Side-chain replacements in a minibinder for a Ferroplasma HotDog protein

Target, a HotDog ACOT-type domain-containing protein from Ferroplasma: MGKKVSESEVRSEIIVLPEDTNMFGDLYGGRLVEWMDNIGSITAFKHSRKKVVTGSIDSLFFLSPIKLGYIVHLHSMVTYTTKSTMEIEIDVSSENVITGNKNVTTRAFFTYVALDESGHASEIPEIIPESDEEKKRLEDAKNRSEYRLQALSNLRKNLN

Starting binder, 63 residues: QRLRETIFLLSPRFIQALKESGDLEFAEELEEARRLGLEQGVSPSSSPNDPDIVVLRYTEEVN

Predicted complex (target, then binder):
Amino acid sequence: MGKKVSESEVRSEIIVLPEDTNMFGDLYGGRLVEWMDNIGSITAFKHSRKKVVTGSIDSLFFLSPIKLGYIVHLHSMVTYTTKSTMEIEIDVSSENVITGNKNVTTRAFFTYVALDESGHASEIPEIIPESDEEKKRLEDAKNRSEYRLQALSNLRKNLN
Amino acid sequence: QRLRETIFLLSPRFIQALKESGDLEFAEELEEARRLGLEQGVSPSSSPNDPDIVVLRYTEEVN
């Protein structure tokens, strides 16, 4: 029996501190990826109730830098599952604390695999989309699966 | 301009788990990319859960 998308959804808010930024006050991309992996791992754990390992990160775009003192909103949900793997979408927006304006800044897709105590792939619940938005995310995730194979093929060519 | 970056965390554990789950095409592509990365001198890194990760990045422009 499957699990609903909402059963593992996670939302988090983090303020950008000086140690998170470069000398120009821009949030390090690596720090943002770390935050996304942390929240994505929580969603993956909630869905699978198993140890998880991150396998790939696919980010659609970085639209603008996120500044010191901004609030970063992260929203994590399962979009697609196989027998033992799950794709998790993480939506990132930033909020100017003075004006309250929010802007979508990044959307990333993390692939996790669930492992049993022996380190072998473990079966996970099927994802059940309920809303039209969740159903569209599932359909889009199938297209991203094809994109990841193509991206990997192109990357292999560049390694030669 | 928009950039799309894909980061592959090429660990033997993840690749083996994909094979076990039946995702053989993706697993084989990752395994070959890992082999090529190591051949090109990419140094493995480690995390608490995975001691042998080869990290490869692919970036492209998107509209």

The site comprises a target strand around Gly55 to Phe61, a helix from Arg144 to Leu159, and a neighbouring patch around Val113. The binder pairs its first strand with the target's and lays two helices alongside. All structures and binding changes here are computed predictions, unconfirmed by measurement. Replacements are always in the binder, and each variant is compared with the template, the best design so far.

Q: Binder Leu9 lies on target Thr54 and Gly55, Phe14 on Gly55 and Val113, and Phe26 on Leu152; Arg35 has no lasting contact. What does L9F/F14L/F26Y/R35E do?

A: It scores above the starting design and becomes the template. Phe9 keeps its backbone hydrogen bond and additionally reaches target Ser56 and Ile57, while the other three show unchanged contacts. Broader strand coverage may help, though no replacement is isolated.

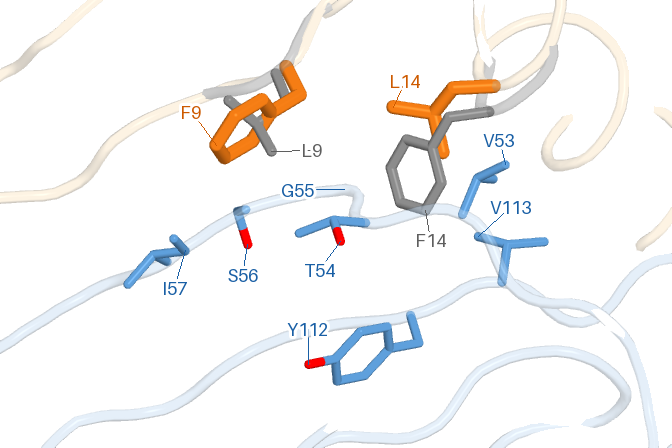
L9F and F14L near target Gly55, Ile57 and Val113, with old side chains gray, new ones orange and target residues blue. Dashes in these pictures mark polar contacts in a single prediction; a bond that most other predictions lack is treated as absent in the text.

Q: Binder Glu5 pairs with target Ser59, Phe8 and Leu30 touch Leu152, and Leu18 touches Val113. How does E5I/F8Y/L18R/L30V fare?

A: It scores far below the template, with no reliable placement. Arginine's charge may suit the nonpolar Val113 contact poorly.

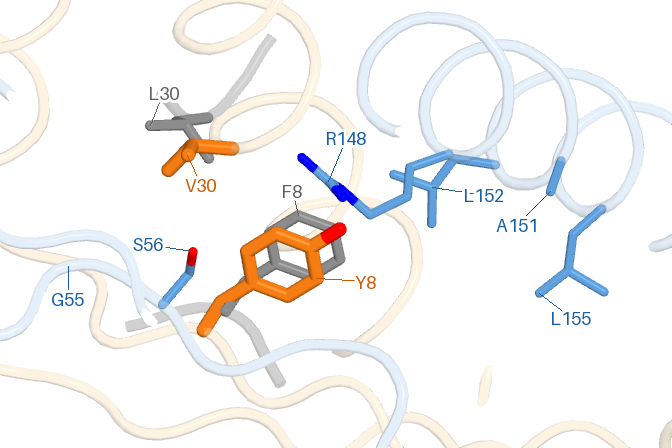
F8Y and L30V near target Ser56 and Leu152.

Q: Binder Phe8 covers target Ala151, Leu152 and Leu155, and Ala33 meets Leu152 and Arg156. What follows from F8R/A33Y?

A: The variant scores below the template, and the binder shifts. Tyr33 hydrogen-bonds to the backbone of target Arg148. Arg8 forms a salt bridge with target Asp58, but binder Arg4 loses its own. Arg8 also approaches the like-charged target Arg148, probably a poor trade for nonpolar packing.

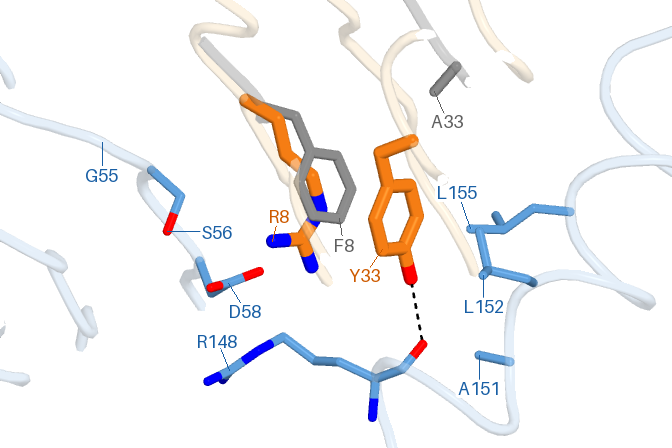
F8R and A33Y near target Asp58, Arg148 and Leu152.

Q: Binder Gln1 grazes target Leu63, while Phe8, Ala33 and Leu36 line the target helix. What about Q1R/F8M/A33S/L36Q?

A: This scores far below the template and has no dependable pose. Losing a ring and adding two polar groups plausibly spoils the nonpolar face.

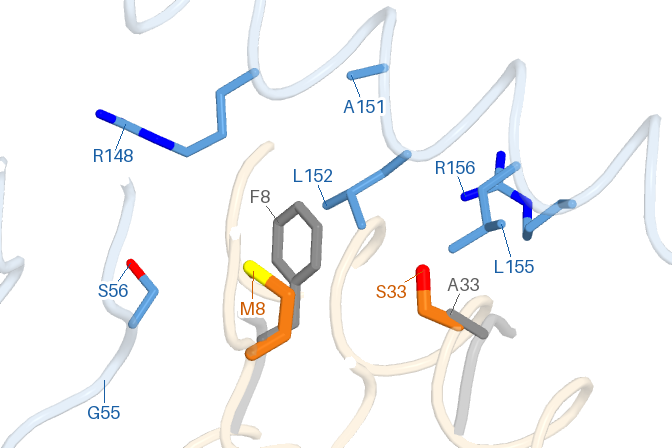
F8M and A33S near target Leu152, Leu155 and Arg156.

Q: Binder Gln1 skims target Leu63, Glu32 forms a salt bridge with Arg156, Asp50 touches Val53, and Leu56 touches Leu155. Where does Q1I/E32Q/D50Y/L56H land?

A: It scores far below the template, and its docking is uncertain. Removing a charge pair and making a leucine contact more polar could both contribute.

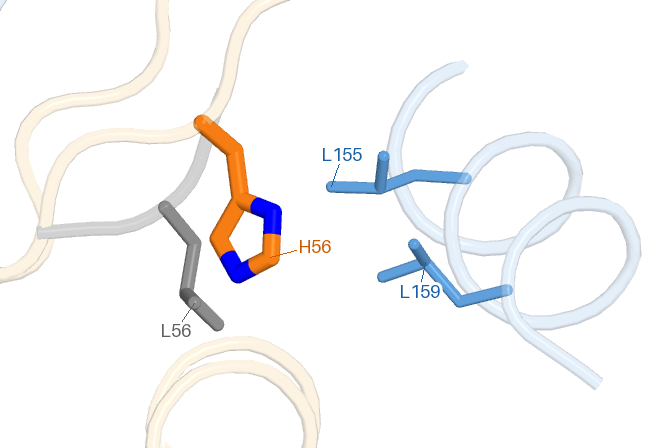
L56H near target Leu155 and Leu159.

Q: Binder Arg2 rests on target Leu60 and Phe62, Arg13 on Leu115, and Leu56 on Leu155; Glu60 hydrogen-bonds to Tyr147. How does R2K/R13E/L56H/E60R compare?

A: The pose moves and the variant scores far below the template. Lys2 and Glu13 hold no stable contacts, and His56 meets target Leu152. Arg60 loses the hydrogen bond and nears target Arg144, suggesting repulsion.

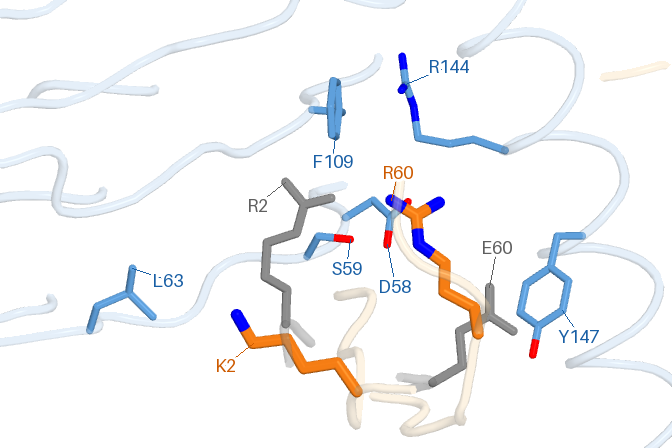
E60R and R2K with target Leu63, Arg144 and Tyr147, the two designs overlaid.

Q: Binder Thr6 touches target Asp58, Ile7 pairs with Ile57, Gly37 brushes Leu159, and Asp50 meets Val53. What results from T6W/I7F/G37I/D50I?

A: The variant scores far below the template, without a trustworthy pose. Two large rings may crowd the paired strands.

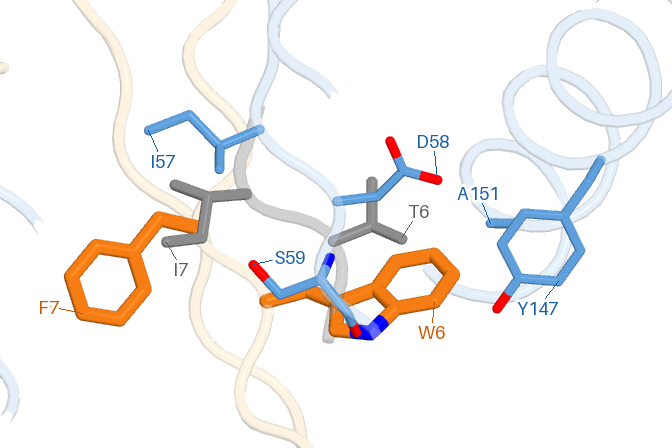
T6W and I7F near target Ile57 and Asp58, the two designs overlaid.

Q: Binder Arg2 touches target Leu60 and Phe62, Ser21 grazes Ser84 and Ala121, Gln40 hydrogen-bonds to the Leu159 backbone, and Pro44 has no regular partner. What does R2Y/S21A/Q40H/P44D do?

A: It scores far below the template. Tyr2 retains only target Phe62, His40 lacks the hydrogen bond, and binder Glu29 and Ala33 leave target Leu152. These modest losses do not clearly explain so large a drop.

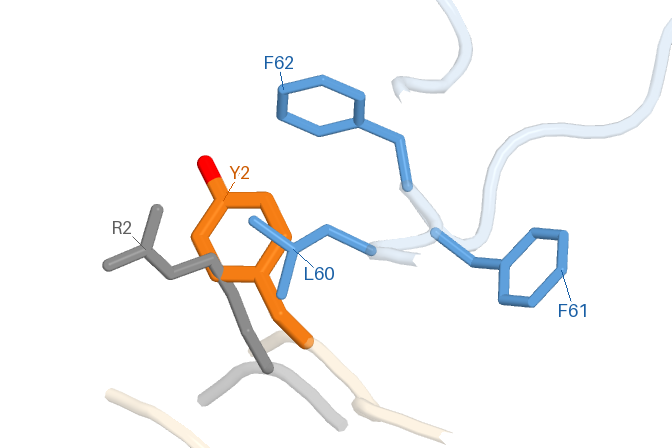
R2Y near target Leu60, Phe61 and Phe62.

Q: Binder Thr6 meets target Asp58, Phe8 covers Ala151, Leu152 and Leu155, Ser21 skims Ser84 and Ala121, and Gln40 bonds to Leu159. How does T6I/F8Y/S21M/Q40L fare?

A: It scores above the template and takes its place. Ile6 adds target Arg148, Tyr8 spans Ser56 and Leu152, and Met21 reaches Lys83 and Ala121 to Glu123. Leu40 lies against target Leu159 without the hydrogen bond. Added packing probably helps, and F8Y alone evidently need not cause the earlier drop.

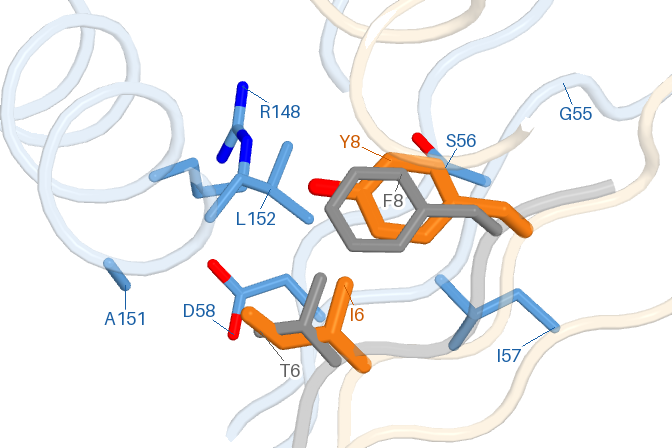
F8Y and T6I near target Ser56, Asp58, Arg148 and Leu152.

Q: Binder Leu10 makes no persistent contact, and Leu36 touches target Leu155 and Arg156. What about L10V/L36I?

A: The pair scores above the template and is carried forward. Ile36 adds target Leu152, and binder Glu35 gains a salt bridge with target Arg156. Isoleucine's branching may fit the helix better, although Val10, still out of contact, could act indirectly.

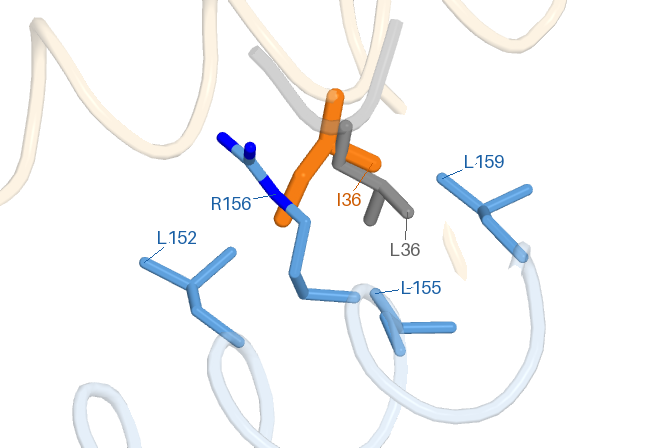
L36I near target Leu152, Leu155 and Arg156.

Q: Binder Arg4 and Glu29 form salt bridges with target Asp58 and Arg148 respectively, Glu5 pairs with Ser59, and Glu20 grazes His120. Where does R4L/E5L/E20S/E29L land?

A: It scores far below the template. Leu5 preserves the backbone pairing and Leu29 adds target Leu152, but Leu4 and Ser20 contribute little contact. The two lost salt bridges are the likeliest cost.

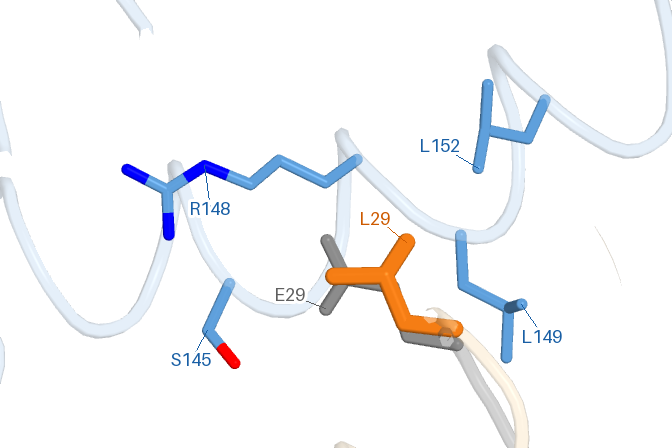
E29L near target Arg148, Leu149 and Leu152.

Q: Binder Tyr8 touches target Ser56 and Leu152, Leu14 touches Val113, Tyr26 now hydrogen-bonds to Ser56, and Asn49 brushes Lys51. What follows from Y8V/L14F/Y26H/N49L?

A: The variant scores far below the template and cannot be placed with confidence. Shortening both tyrosines may leave the space around target Ser56 unfilled.

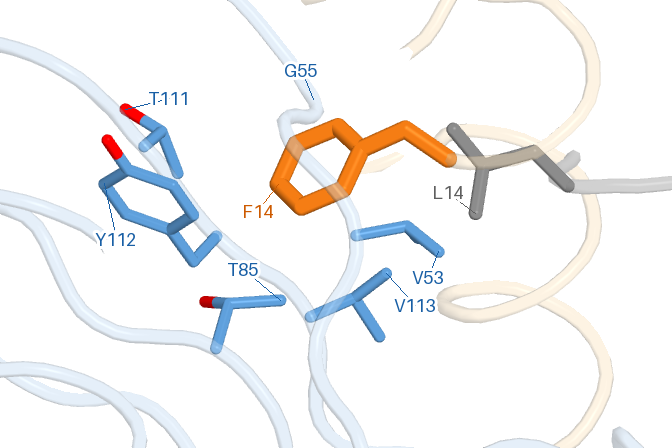
L14F near target Val53, Gly55 and Val113.

Q: Binder Met21 lies between target Lys83 and Ala121 to Glu123, Asp23 hydrogen-bonds to Thr82, Lys83 and Ser84, Ile36 covers Leu152, Leu155 and Arg156, and Glu60 bonds to Tyr147. How does M21S/D23E/I36L/E60P compare?

A: It scores below the template. Glu23 maintains the hydrogen bonds, but Ser21 hardly reaches the target loops, Leu36 loses target Leu152, and Pro60 leaves target Tyr147. Those three losses probably share responsibility.

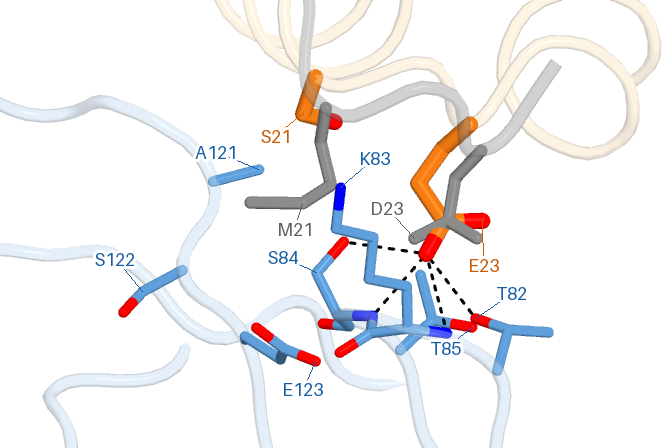
D23E and M21S near target Thr82, Lys83, Ser84 and Ala121.

Q: Binder Ile7 pairs with target Ile57, Tyr8 meets Ser56 and Leu152, Glu39 forms a salt bridge with Arg156, and Glu60 bonds to Tyr147. What does I7T/Y8H/E39A/E60R do?

A: This one scores far below the template. His8 hydrogen-bonds to target Asp58, but Thr7 loses its backbone pairing, Ala39 cannot form the salt bridge, and Arg60 finds no partner. One new bond apparently cannot offset these losses.

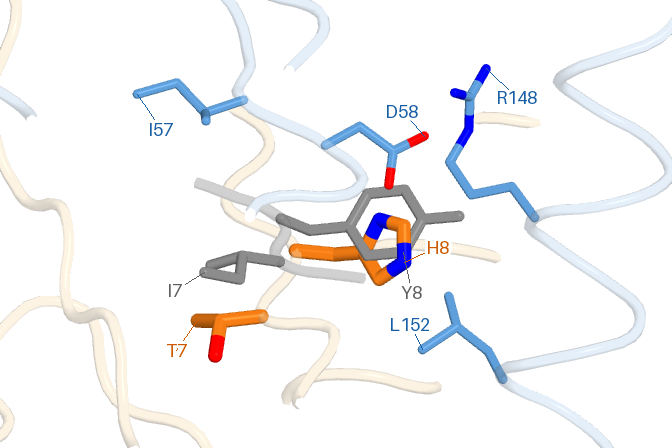
Y8H and I7T near target Ile57, Asp58 and Leu152, the two designs overlaid.

Q: Binder Ile7 pairs with target Ile57, Leu18 touches Val113, Leu30 skims Gly55, and Glu60 bonds to Tyr147. How does I7M/L18F/L30I/E60S fare?

A: It scores far below the template, with no convincing pose. Three replacements stay nonpolar, so shape may matter, as may the missing glutamate.

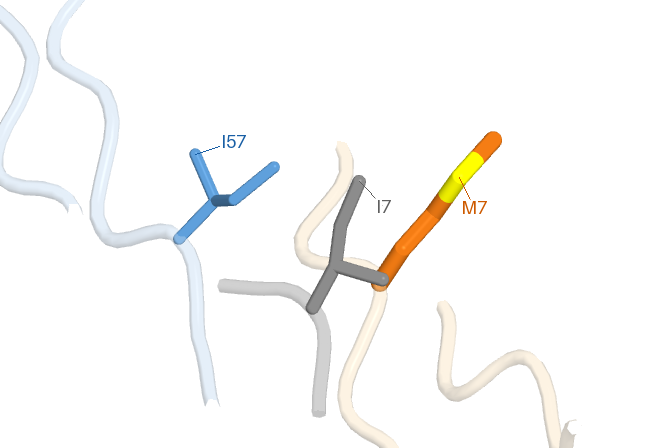
I7M near target Ile57, the two designs overlaid.

Q: Binder Glu5 meets target Ser59 and Phe61, Tyr8 and Tyr26 both contact Ser56, and Leu40 touches Leu159. What results from E5Q/Y8Q/Y26L/L40W?

A: The variant scores far below the template, and its position is unresolved. Again both tyrosines are gone, which may undo the centre of the interface.

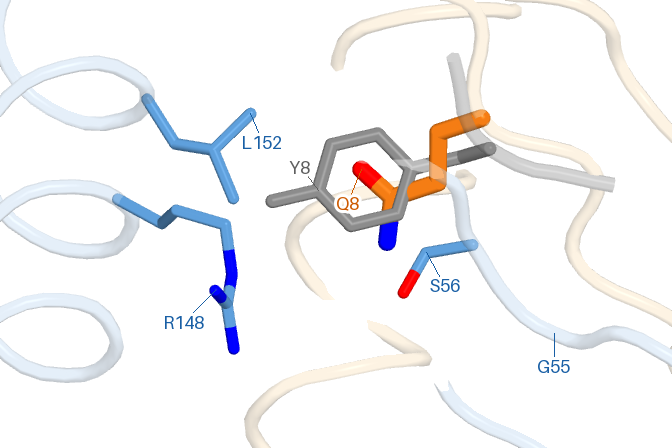
Y8Q near target Ser56, Arg148 and Leu152, the two designs overlaid.

Q: Binder Ile6 touches target Asp58 and Arg148, Met21 reaches Lys83 and Ala121, Tyr26 bonds to Ser56, and Ile36 covers Leu152. What about I6T/M21S/Y26F/I36L?

A: Restoring these four starting residues scores far below the template. Thr6 and Ser21 make only glancing contacts, and Leu36 leaves target Leu152. Phe26, lacking the hydroxyl, trades target Ser56 for Leu149 and Leu152. Lost packing and hydrogen bonding probably combine.

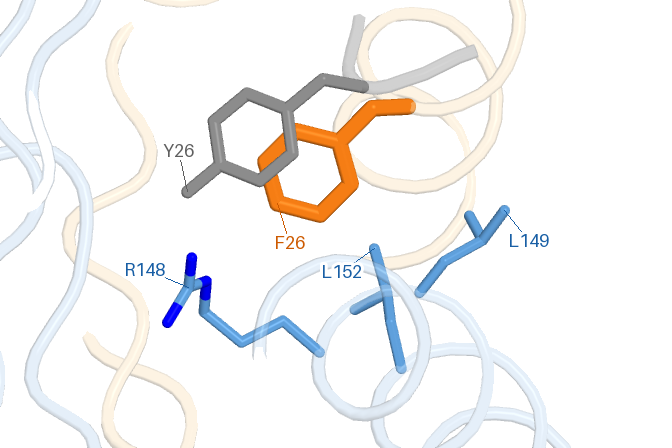
Y26F near target Arg148, Leu149 and Leu152, the two designs overlaid.

Q: Binder Ile6 lies against target Asp58 and Arg148, and Leu14 against Val113. Where does I6D/L14V land?

A: It scores below the template. Val14 keeps its contact, and Asp6 bonds to the backbone of target Ser59 but sits beside target Asp58, likely repelling it. Binder Leu3 also loses its pairing with target Phe61.

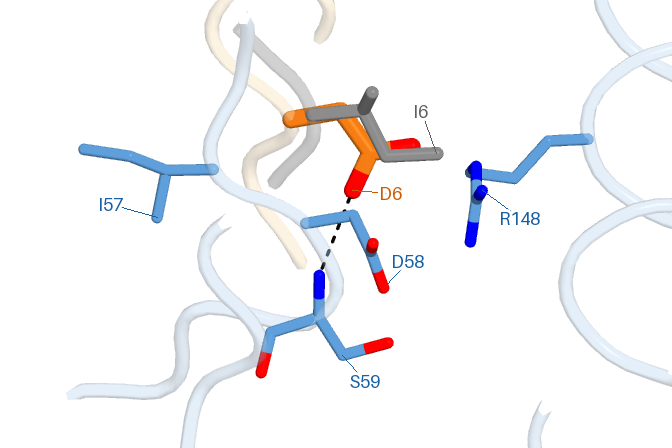
I6D near target Asp58, Ser59 and Arg148.

The best design is the L10V/L36I variant, which also carries L9F/F14L/F26Y/R35E and T6I/F8Y/S21M/Q40L. It scores far above the start, with a confidently predicted interface.

Final binder: QRLREIIYFVSPRLIQALKEMGDLEYAEELEEAREIGLELGVSPSSSPNDPDIVVLRYTEEVN

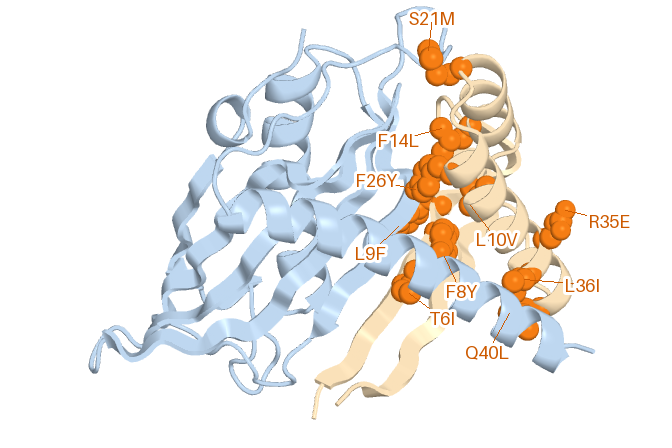
The final complex, target pale blue and binder pale orange, with side chains that differ from the start as orange spheres.

The predictions favor a binder strand whose positions 3, 5, 7 and 9 pair with target Phe61, Ser59, Ile57 and Gly55, with isoleucine at 6 and 7 and aromatic rings at 8 and 9. They favor binder Tyr26 bonding to target Ser56, leucines at 14 and 18 against target Val113, Met21 and Asp23 at the target loops, and Ile36 and Leu40 along the target helix. Around that core, they favor binder Arg4 for target Asp58, and binder glutamates at 29 for target Arg148, at 32, 35 and 39 for Arg156, and at 60 for Tyr147. Because the replacements come in groups, these individual preferences remain inferences. The predictions argue against an acid beside target Asp58, arginine near target Arg144 or Arg148, removing salt bridges, and shrinking the binder side chains at 8, 21 and 26.